# Side-chain changes in a minibinder against the nitrite reductase small subunit

The target was the small subunit of nitrite reductase (NADH) from Actinomycetes.

Target sequence: MTLLHDICVWTNACAYDHLLPGRGVGVLLDDGSQAALFRLDDGSLYAVGNVDPFSGAAVMSRGIVGDRAGRVTVQSPILKQAFSLEDGSCLDDPAVSVPVYAVRVTADGLVQVGRDFQERIA

Starting binder, 86 residues: MSLIEVLKEAFKEGGGKRDRKTLEKIKQKVTEYLLSNGIDDPEFIEQVFYAVDVVLNGAVNPISDEELIKDLYKVVKFLINRYKQQ

Predicted complex (target, then binder):
């Protein structure tokens, strides 16, 4: 069991059918941070931070989804650094990562992005 | 004129919308900025054009124009700094 499952803050992103395979959309979360939400060709969903940690610009939703050695990735559109969609690590620089967000689809087909809530409910 | 001021003015002069007209104005003013700062490499200028396009077209709709202009500044500044260090 992880803290993510117990205390995620969920933000409505879009209808699942709105997402195109291989495409990303930006999602503004409740704390002002931005997620980049991706749908892959197999229908699976991933969300990572939208800020490219190299340039500092919120552009990861425009990145190129791919695969490197069996790992699903997104490449930043600026200089093509690749990030794992699973854990957020940069495959080109081990000192760099992006946050990873939870993703779920409601019974009505709405995609939601979840961020960690660090603070316990009193 | 500083880069952030160039971007603010270009965005306003282009009509203040996230569209092709504004994109072209930003490209024009950023080119003038780069030339005035001694950077005339056409491959680099084209790299900057692509990055500006990505930032403008990829912006999350709810973010403010001020936040968008800051993102434009960050990416152009990043590319300039990297170019100078090569």
């Amino acid at each position: 069991m992880t803290l993510l499952h117990d205390i995620c803050v969920w933000t409505n992103a879009c209808a699942y059918d709105h997402l195109l395979p291989g495409r990303g959309v930006g999602v503004l979360l409740d704390d002002g941070s931005q997620a980049a939400l991706f749908r892959l060709d197999d229908g699976s969903l991933y969300a990572v931070g939208n800020v490219d940690p190299f340039s500092g610009a919120a552009v990861m939703s425009r990145g190129i989804v791919g695969d490197r050695a069996g790992r699903v990735t997104v490449q930043s559109p600026i200089l093509k650094q690749a990030f794992s969609l699973e854990d957020g690590s940069c495959l080109d620089d081990p000192a760099v990562s992006v946050p990873v967000y939870a993703v779920r689809v409601t019974a009505d087909g709405l995609v939601q992005v979840g961020r960690d809530f660090q603070e316990r409910i009193a | 004129m500083s880069l952030i001021e160039v971007l603010k003015e270009a965005f306003k002069e282009g009509g203040g919308k996230r569209d092709r007209k504004t994109l072209e104005k930003i490209k024009q003013k950023v080119t003038e900025y780069l030339l005035s700062n001694g950077i005339d490499d056409p491959e680099f200028i084209e790299q900057v054009f692509y990055a500006v396009d990505v930032v403008l077209n990829g912006a999350v709709n709810p973010i403010s124009d001020e936040e968008l202009i800051k993102d434009l500044y960050k990416v152009v500044k990043f590319l300039i700094n990297r170019y100078k260090q090569q």

The target site comprised strand residues Gly26 to Leu28 and Gln34, and loop residues Asn50, Phe54 to Val59, Ser61, Arg62 and Pro77 to Leu79. The binder faced it with helix 3, helix 4 and their connecting loop.

All structures were predicted, and every binding outcome was computed from them rather than measured. Each candidate was made from, and compared with, the best design so far, termed the reference. All mutations were in the binder.

## 1. Phe78 to Asp, Leu79 to Ile, Arg82 to Lys

As a result of these helix 4 mutations, predicted affinity fell sharply. In the reference, binder Phe78 lay against target Phe54, Ser55, Ile78 and Leu79, with binder Leu79 and Arg82 at the same patch. The candidate could not be placed reliably. A carboxylate would plausibly suit this largely nonpolar surface poorly, although its effect was not isolated.

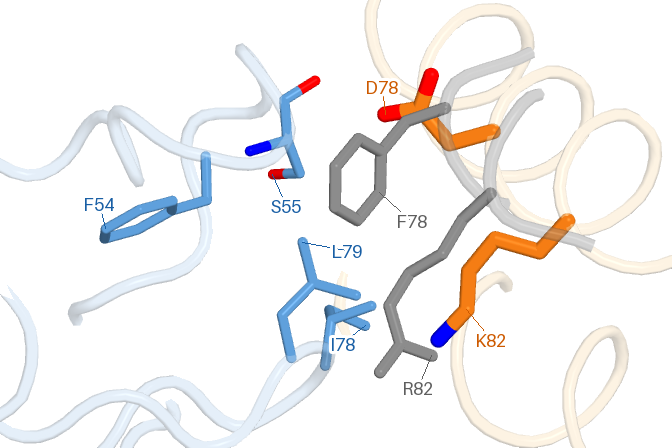
Phe78 to Asp and Arg82 to Lys, with old side chains gray, new ones orange, and target Phe54, Ser55, Ile78 and Leu79 blue. The close-ups each come from a single predicted structure, whose polar contacts are dashed; the text goes by what most predictions agree on, which may be fewer bonds.

## 2. Asn57 to Glu, Phe78 to Met, Arg82 to Lys

Predicted affinity for this combination was compromised. Glu57, in helix 3, formed a salt bridge with target Arg62, and Lys82 still met target Leu79. Met78 retained target Ser55 and Leu79 but lost Phe54 and Ile78. Reduced packing may have outweighed the new charge pair.

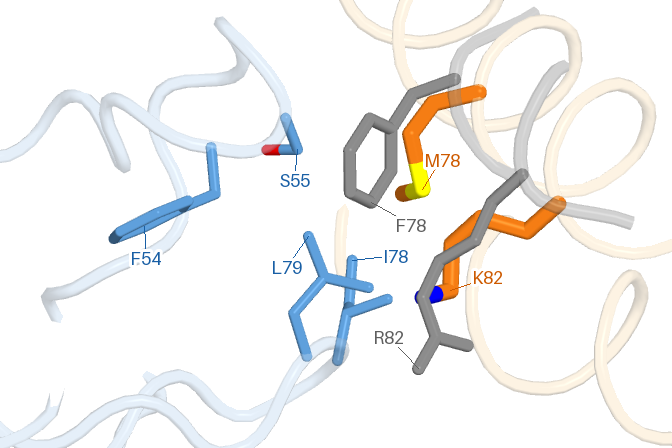
Phe78 to Met and Arg82 to Lys, with target Phe54, Ser55, Ile78 and Leu79.

## 3. Leu79 to Tyr

Carrying Leu79 to Tyr, the binder was predicted to bind far worse than the reference. The leucine had only grazed target Ile78 and Leu79, whereas the tyrosine rested on Ile78 and hydrogen-bonded to its backbone. These added contacts did not explain the loss; the larger ring may have been difficult to accommodate.

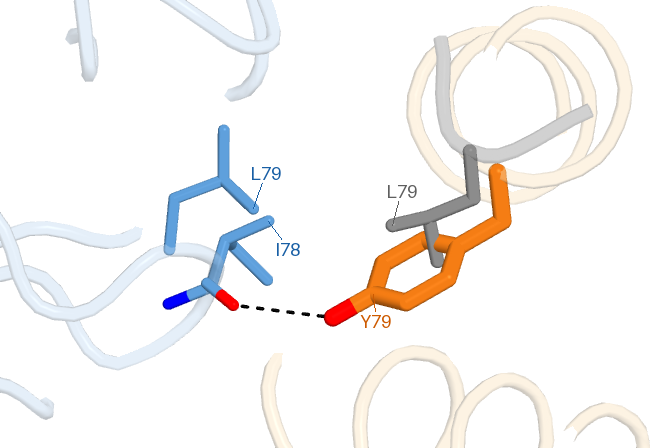
Binder Leu79 to Tyr, beside target Ile78 and Leu79.

## 4. Asp71 to Tyr, Val75 to Met, Leu79 to Ile

With these helix 4 mutations, modelled binding deteriorated greatly versus the reference. Asp71 had contacted target Ala57, and Val75 target Ile78, while binder Leu79 had made only slight contact. No dependable bound arrangement emerged. Larger side chains at 71 and 75 may have crowded the target loops.

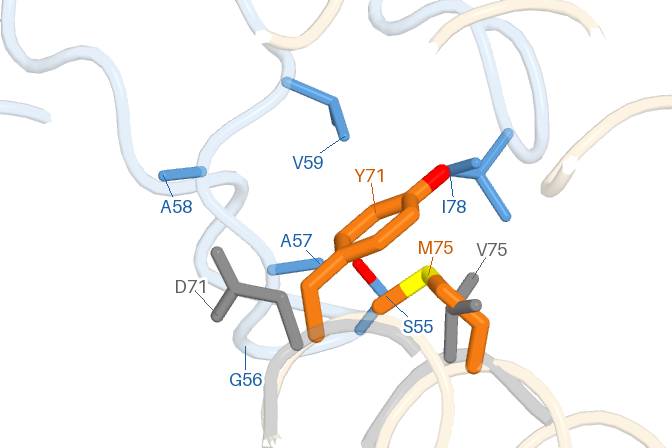
Val75 to Met and Asp71 to Tyr, laid onto the earlier design's pose, with target Ser55 to Val59 and Ile78.

## 5. Asn57 to Ser

As a result of Asn57 to Ser, predicted affinity increased. The asparagine had scarcely reached target Arg62, whereas the serine hydrogen-bonded to it. The shorter polar residue probably fitted better beside the arginine. This candidate became the reference.

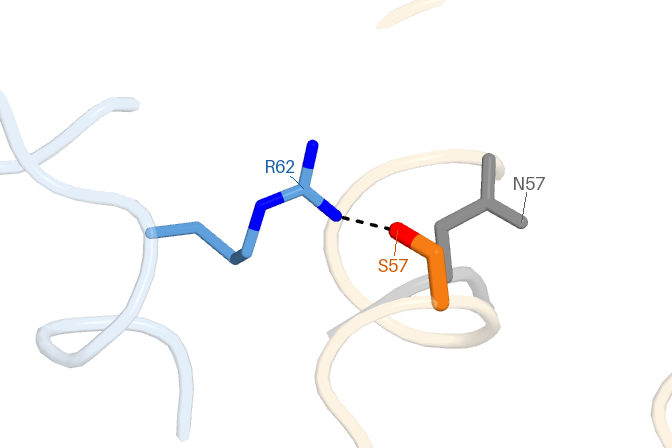
Asn57 to Ser, beside target Arg62.

## 6. Asp71 to Val

Computed affinity for Asp71 to Val was severely compromised. The aspartate had lain against target Ala57, and the candidate's placement was too uncertain to assign contacts. Valine lacks side-chain hydrogen bonding and is a relatively poor helix former, and either property could have mattered.

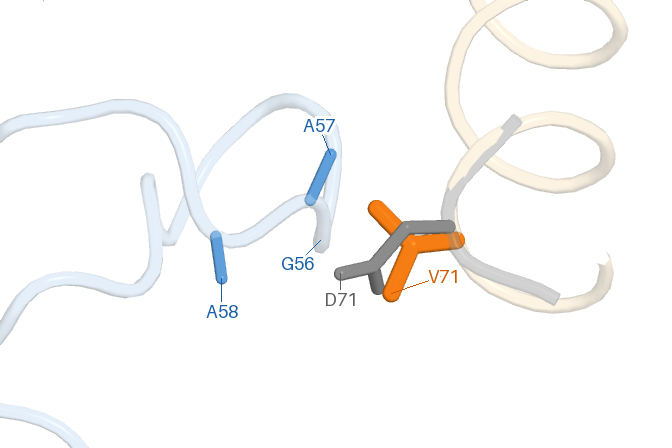
Asp71 to Val, laid onto the earlier design's pose, with target Gly56, Ala57 and Ala58.

## 7. Tyr50 to Lys, Val60 to Ala, Arg82 to Asn

Carrying these mutations, the binder was expected to bind worse than the reference. Lys50, in helix 3, lost the tyrosine's contact with target Pro77, and Asn82 only brushed target Leu79. In the loop, Ala60 gained target Val27 and a backbone hydrogen bond to Gln34. Further hydrogen bonds appeared nearby but apparently did not compensate for the reduced side-chain packing.

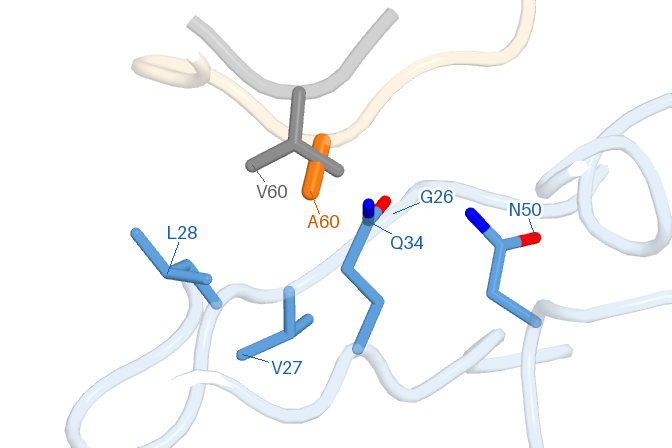
Val60 to Ala, with target Gly26, Val27, Leu28, Gln34 and Asn50.

## 8. Asp53 to Gln, Gly58 to Asp, Leu79 to Phe

With this set, predicted binding deteriorated markedly. In helix 3, position 53 still had no persistent contact, and Asp58 only skimmed target Arg62. Phe79 settled on target Ile78, while binder Phe78 lost that residue and Arg82 lost target Leu79. The result echoed candidate 3, suggesting that aromatic rings at 79 were unfavorable, although the other mutations could have contributed.

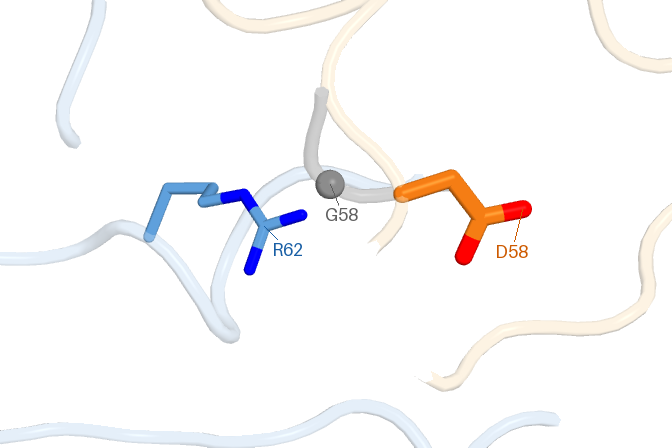
Gly58 to Asp, beside target Arg62.

## 9. Val75 to Met

As a result of Val75 to Met, computed affinity dropped steeply. Valine had contacted target Ile78, and methionine also reached Ser55, Ala57 and Val59. However, binder Asp71, Phe78 and Arg82 lost their respective contacts with target Ala57, Ile78 and Leu79. The longer side chain probably disturbed the seating of helix 4.

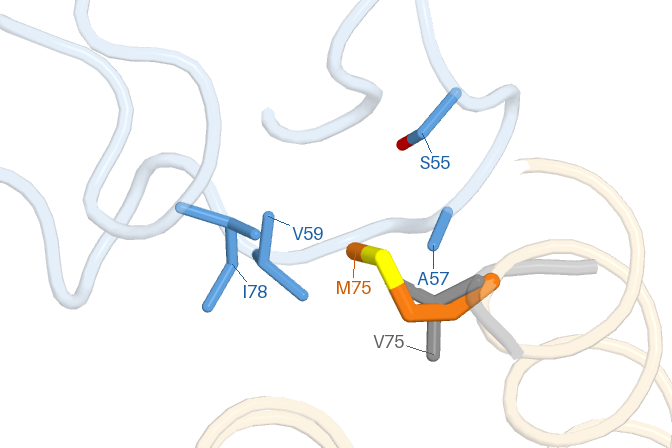
Val75 to Met, with target Ser55, Ala57, Val59 and Ile78.

## 10. Val60 to Ala

Predicted affinity for Val60 to Ala alone was reduced. Alanine kept the valine's contacts with target Gly26, Leu28 and Gln34, adding Val27 and a backbone hydrogen bond to Gln34. The backbone of binder Gly58 also bonded to target Asn50 and Ser61. These gains left the decline unexplained, though alanine offers less nonpolar surface to bury.

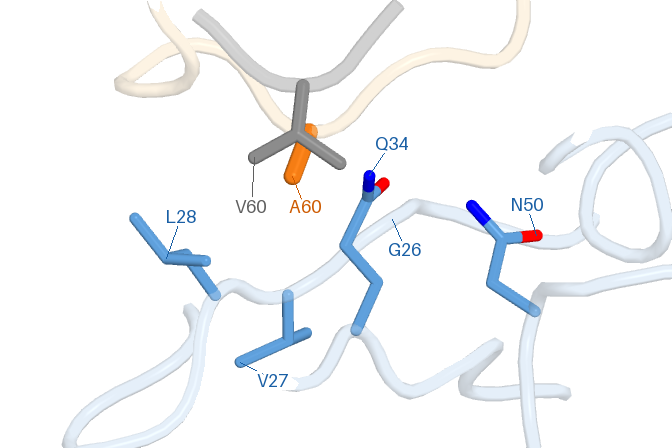
Val60 to Ala, beside target Gly26, Val27, Leu28, Gln34 and Asn50.

## 11. Val60 to Pro

Carrying Val60 to Pro, the binder was predicted to bind better than the reference. Proline covered target Val27 as well as Gly26, Leu28 and Gln34. Hydrogen bonds joined the binder's Gly58 backbone to target Ser61 and its Asp71 to target Gln34, although some packing elsewhere was lost. Proline retains roughly valine's bulk while restricting the backbone, which may have held the loop in a suitable shape. This candidate, with Ser57 and Pro60, became the reference.

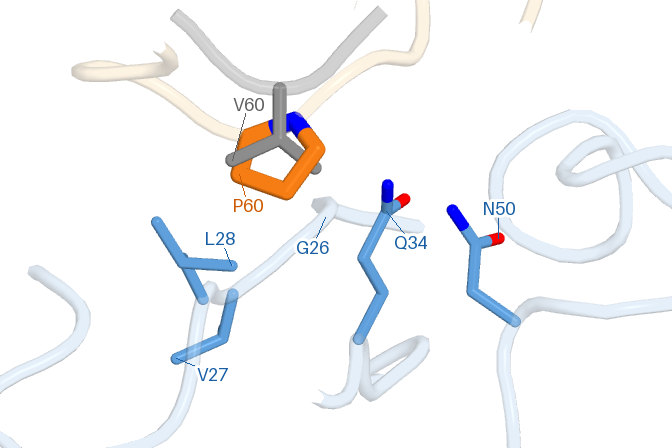
Val60 to Pro, with target Gly26, Val27, Leu28, Gln34 and Asn50.

## 12. Phe78 to Val

With Phe78 to Val, modelled binding deteriorated versus the reference. The ring had spanned target Ser55 and Leu79, whereas valine reached only the latter. Binder Tyr50 also lost target Ile78, while Val54 gained it. The smaller side chain seemingly covered the patch less well in this background.

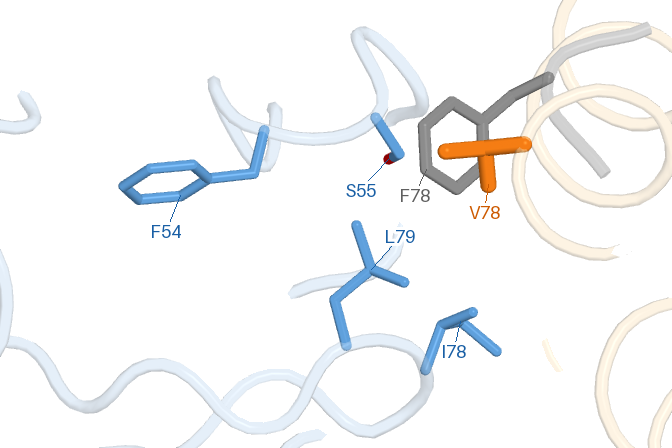
Phe78 to Val, with target Phe54, Ser55, Ile78 and Leu79.

## 13. Pro60 to Gly, Glu67 to Lys, Leu79 to Phe

As a result of these mutations, predicted affinity decreased greatly. Gly60 kept none of the proline's steady contacts with the target strands, position 67 in helix 4 remained peripheral, and Phe79 pressed against target Ile78. A looser loop and the ring at 79 were both plausible causes and could not be separated.

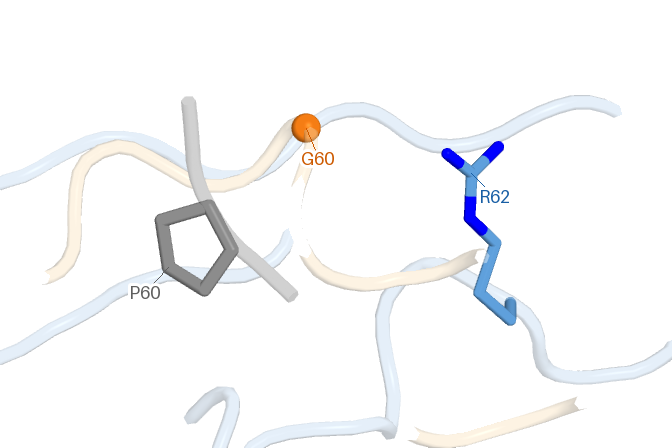
Pro60 to Gly, with the old binder laid onto the new pose and target Arg62 drawn.

## 14. Gly58 to Ala, Pro62 to Gly, Phe78 to Val

Computed affinity for this combination was improved. Binder Ala58 kept the backbone hydrogen bond to target Ser61, added one to Asn50, and nestled against Val59 and Arg62. Loop position 62 remained marginal to target Leu28, Val78 reached target Ser55 and Leu79, and binder Ala51 and Val54 gained target Ile78.

Because Phe78 to Val alone had been unfavorable, the gain presumably depended on the accompanying mutations. Alanine, with its added methyl group and preference for helices, was a likely contributor but was not tested alone. All three mutations entered the new reference.

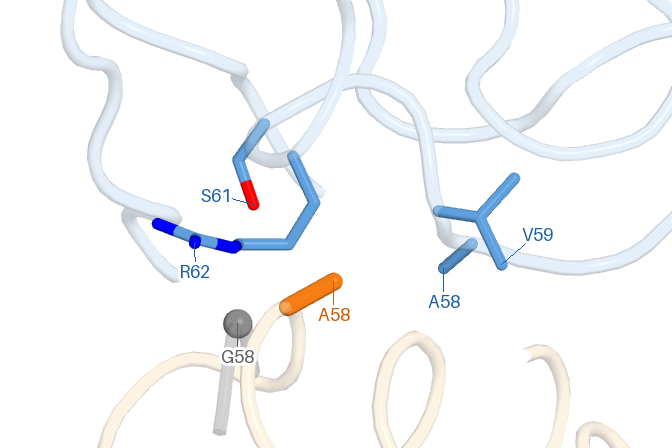
Binder Gly58 to Ala, with target Ala58, Val59, Ser61 and Arg62.

## 15. Asn61 to Phe

Carrying Asn61 to Phe, the binder was expected to bind much like the reference. Both residues made only glancing contact with target Leu28, so the ring probably found little to cover from this loop position. Asn61 was retained.

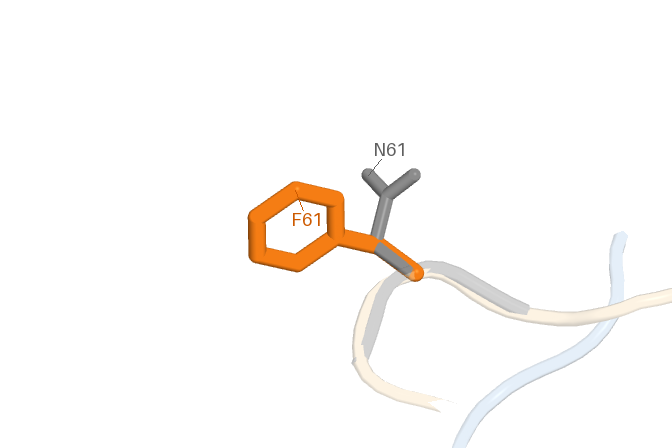
Asn61 to Phe, with no target residue near enough to be drawn.

## 16. Tyr50 to Phe, Ser57 to Asn, Pro60 to Phe

With these mutations, predicted binding weakened versus the reference. Position 50 remained barely in reach of target Pro77, Asn57 made a backbone hydrogen bond to target Arg62, and Phe60 met the same strand residues as proline. However, binder Ala58 lost its hydrogen bonds to target Asn50 and Ser61, and Val54 lost target Arg62. The mutations flanking position 58 may have displaced its backbone.

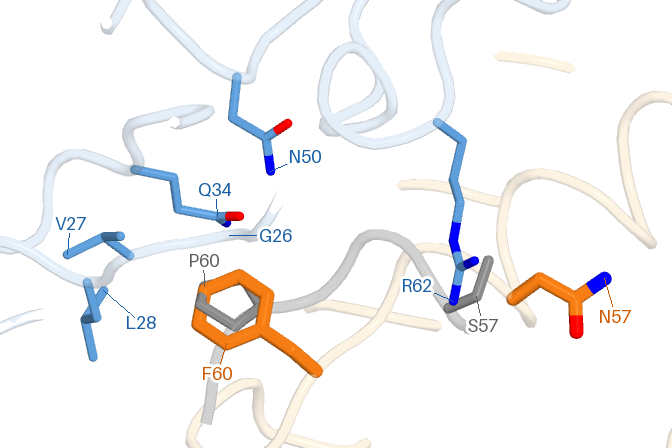
Pro60 to Phe and Ser57 to Asn, with target Gly26 to Leu28, Gln34, Asn50 and Arg62.

## 17. Ala51 to Asn

As a result of Ala51 to Asn, modelled affinity decreased. This helix 3 position still touched target Ile78, but binder Leu79 lost that contact and binder Ile63 lost target Leu28. A larger, polar amide was probably a poorer partner for isoleucine than a methyl group.

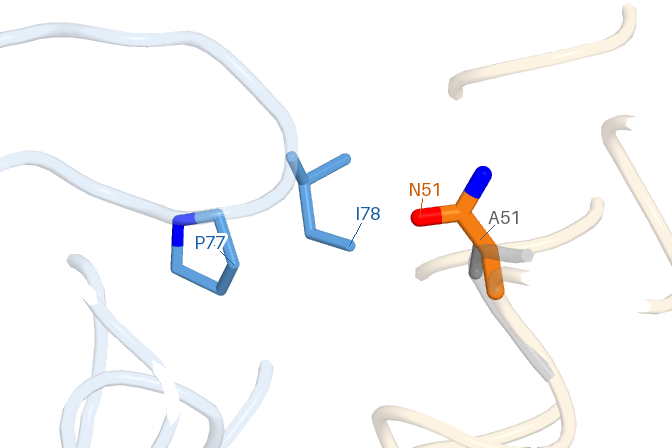
Ala51 to Asn, beside target Pro77 and Ile78.

## Final design and preferences of the target

Candidate 14 was the best design overall and was predicted to bind far better than the starting binder. It carried Asn57 to Ser, Gly58 to Ala, Val60 to Pro, Pro62 to Gly and Phe78 to Val.

Final sequence: MSLIEVLKEAFKEGGGKRDRKTLEKIKQKVTEYLLSNGIDDPEFIEQVFYAVDVVLSAAPNGISDEELIKDLYKVVKVLINRYKQQ

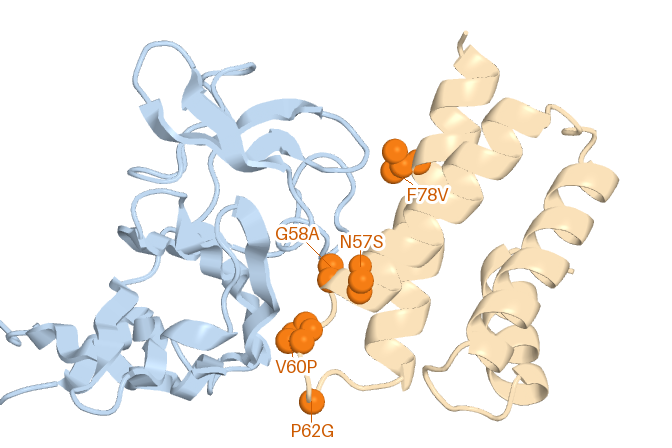
The final complex, with the target pale blue, the binder pale orange, and side chains that differ from the start as orange spheres.

The predictions favored compact residues on helix 3: nonpolar Ala51 and Val54 against target Ile78, a small polar Ser57 beside target Arg62, and Ala58 with its backbone bonded to target Asn50 and Ser61. In the loop, proline at 60 suited the target strands better than valine, and valine better than alanine, while position 61 tolerated a ring.

On helix 4, they favored Asp71 near the backbone of target Ala58, and the aliphatic Val75 and Leu79 against target Ile78. Binder Lys74 bonded to the backbone of target Gly56, while Arg82 and a nonpolar residue at 78 covered target Leu79. Valine at 78 was favored only together with the mutations at 58 and 62.

The predictions disfavored asparagine at 51, valine at 71, methionine at 75 and aromatic rings at 79. Additional contacts alone were a poor guide, since larger side chains often reached more of the target while their neighbors lost contact.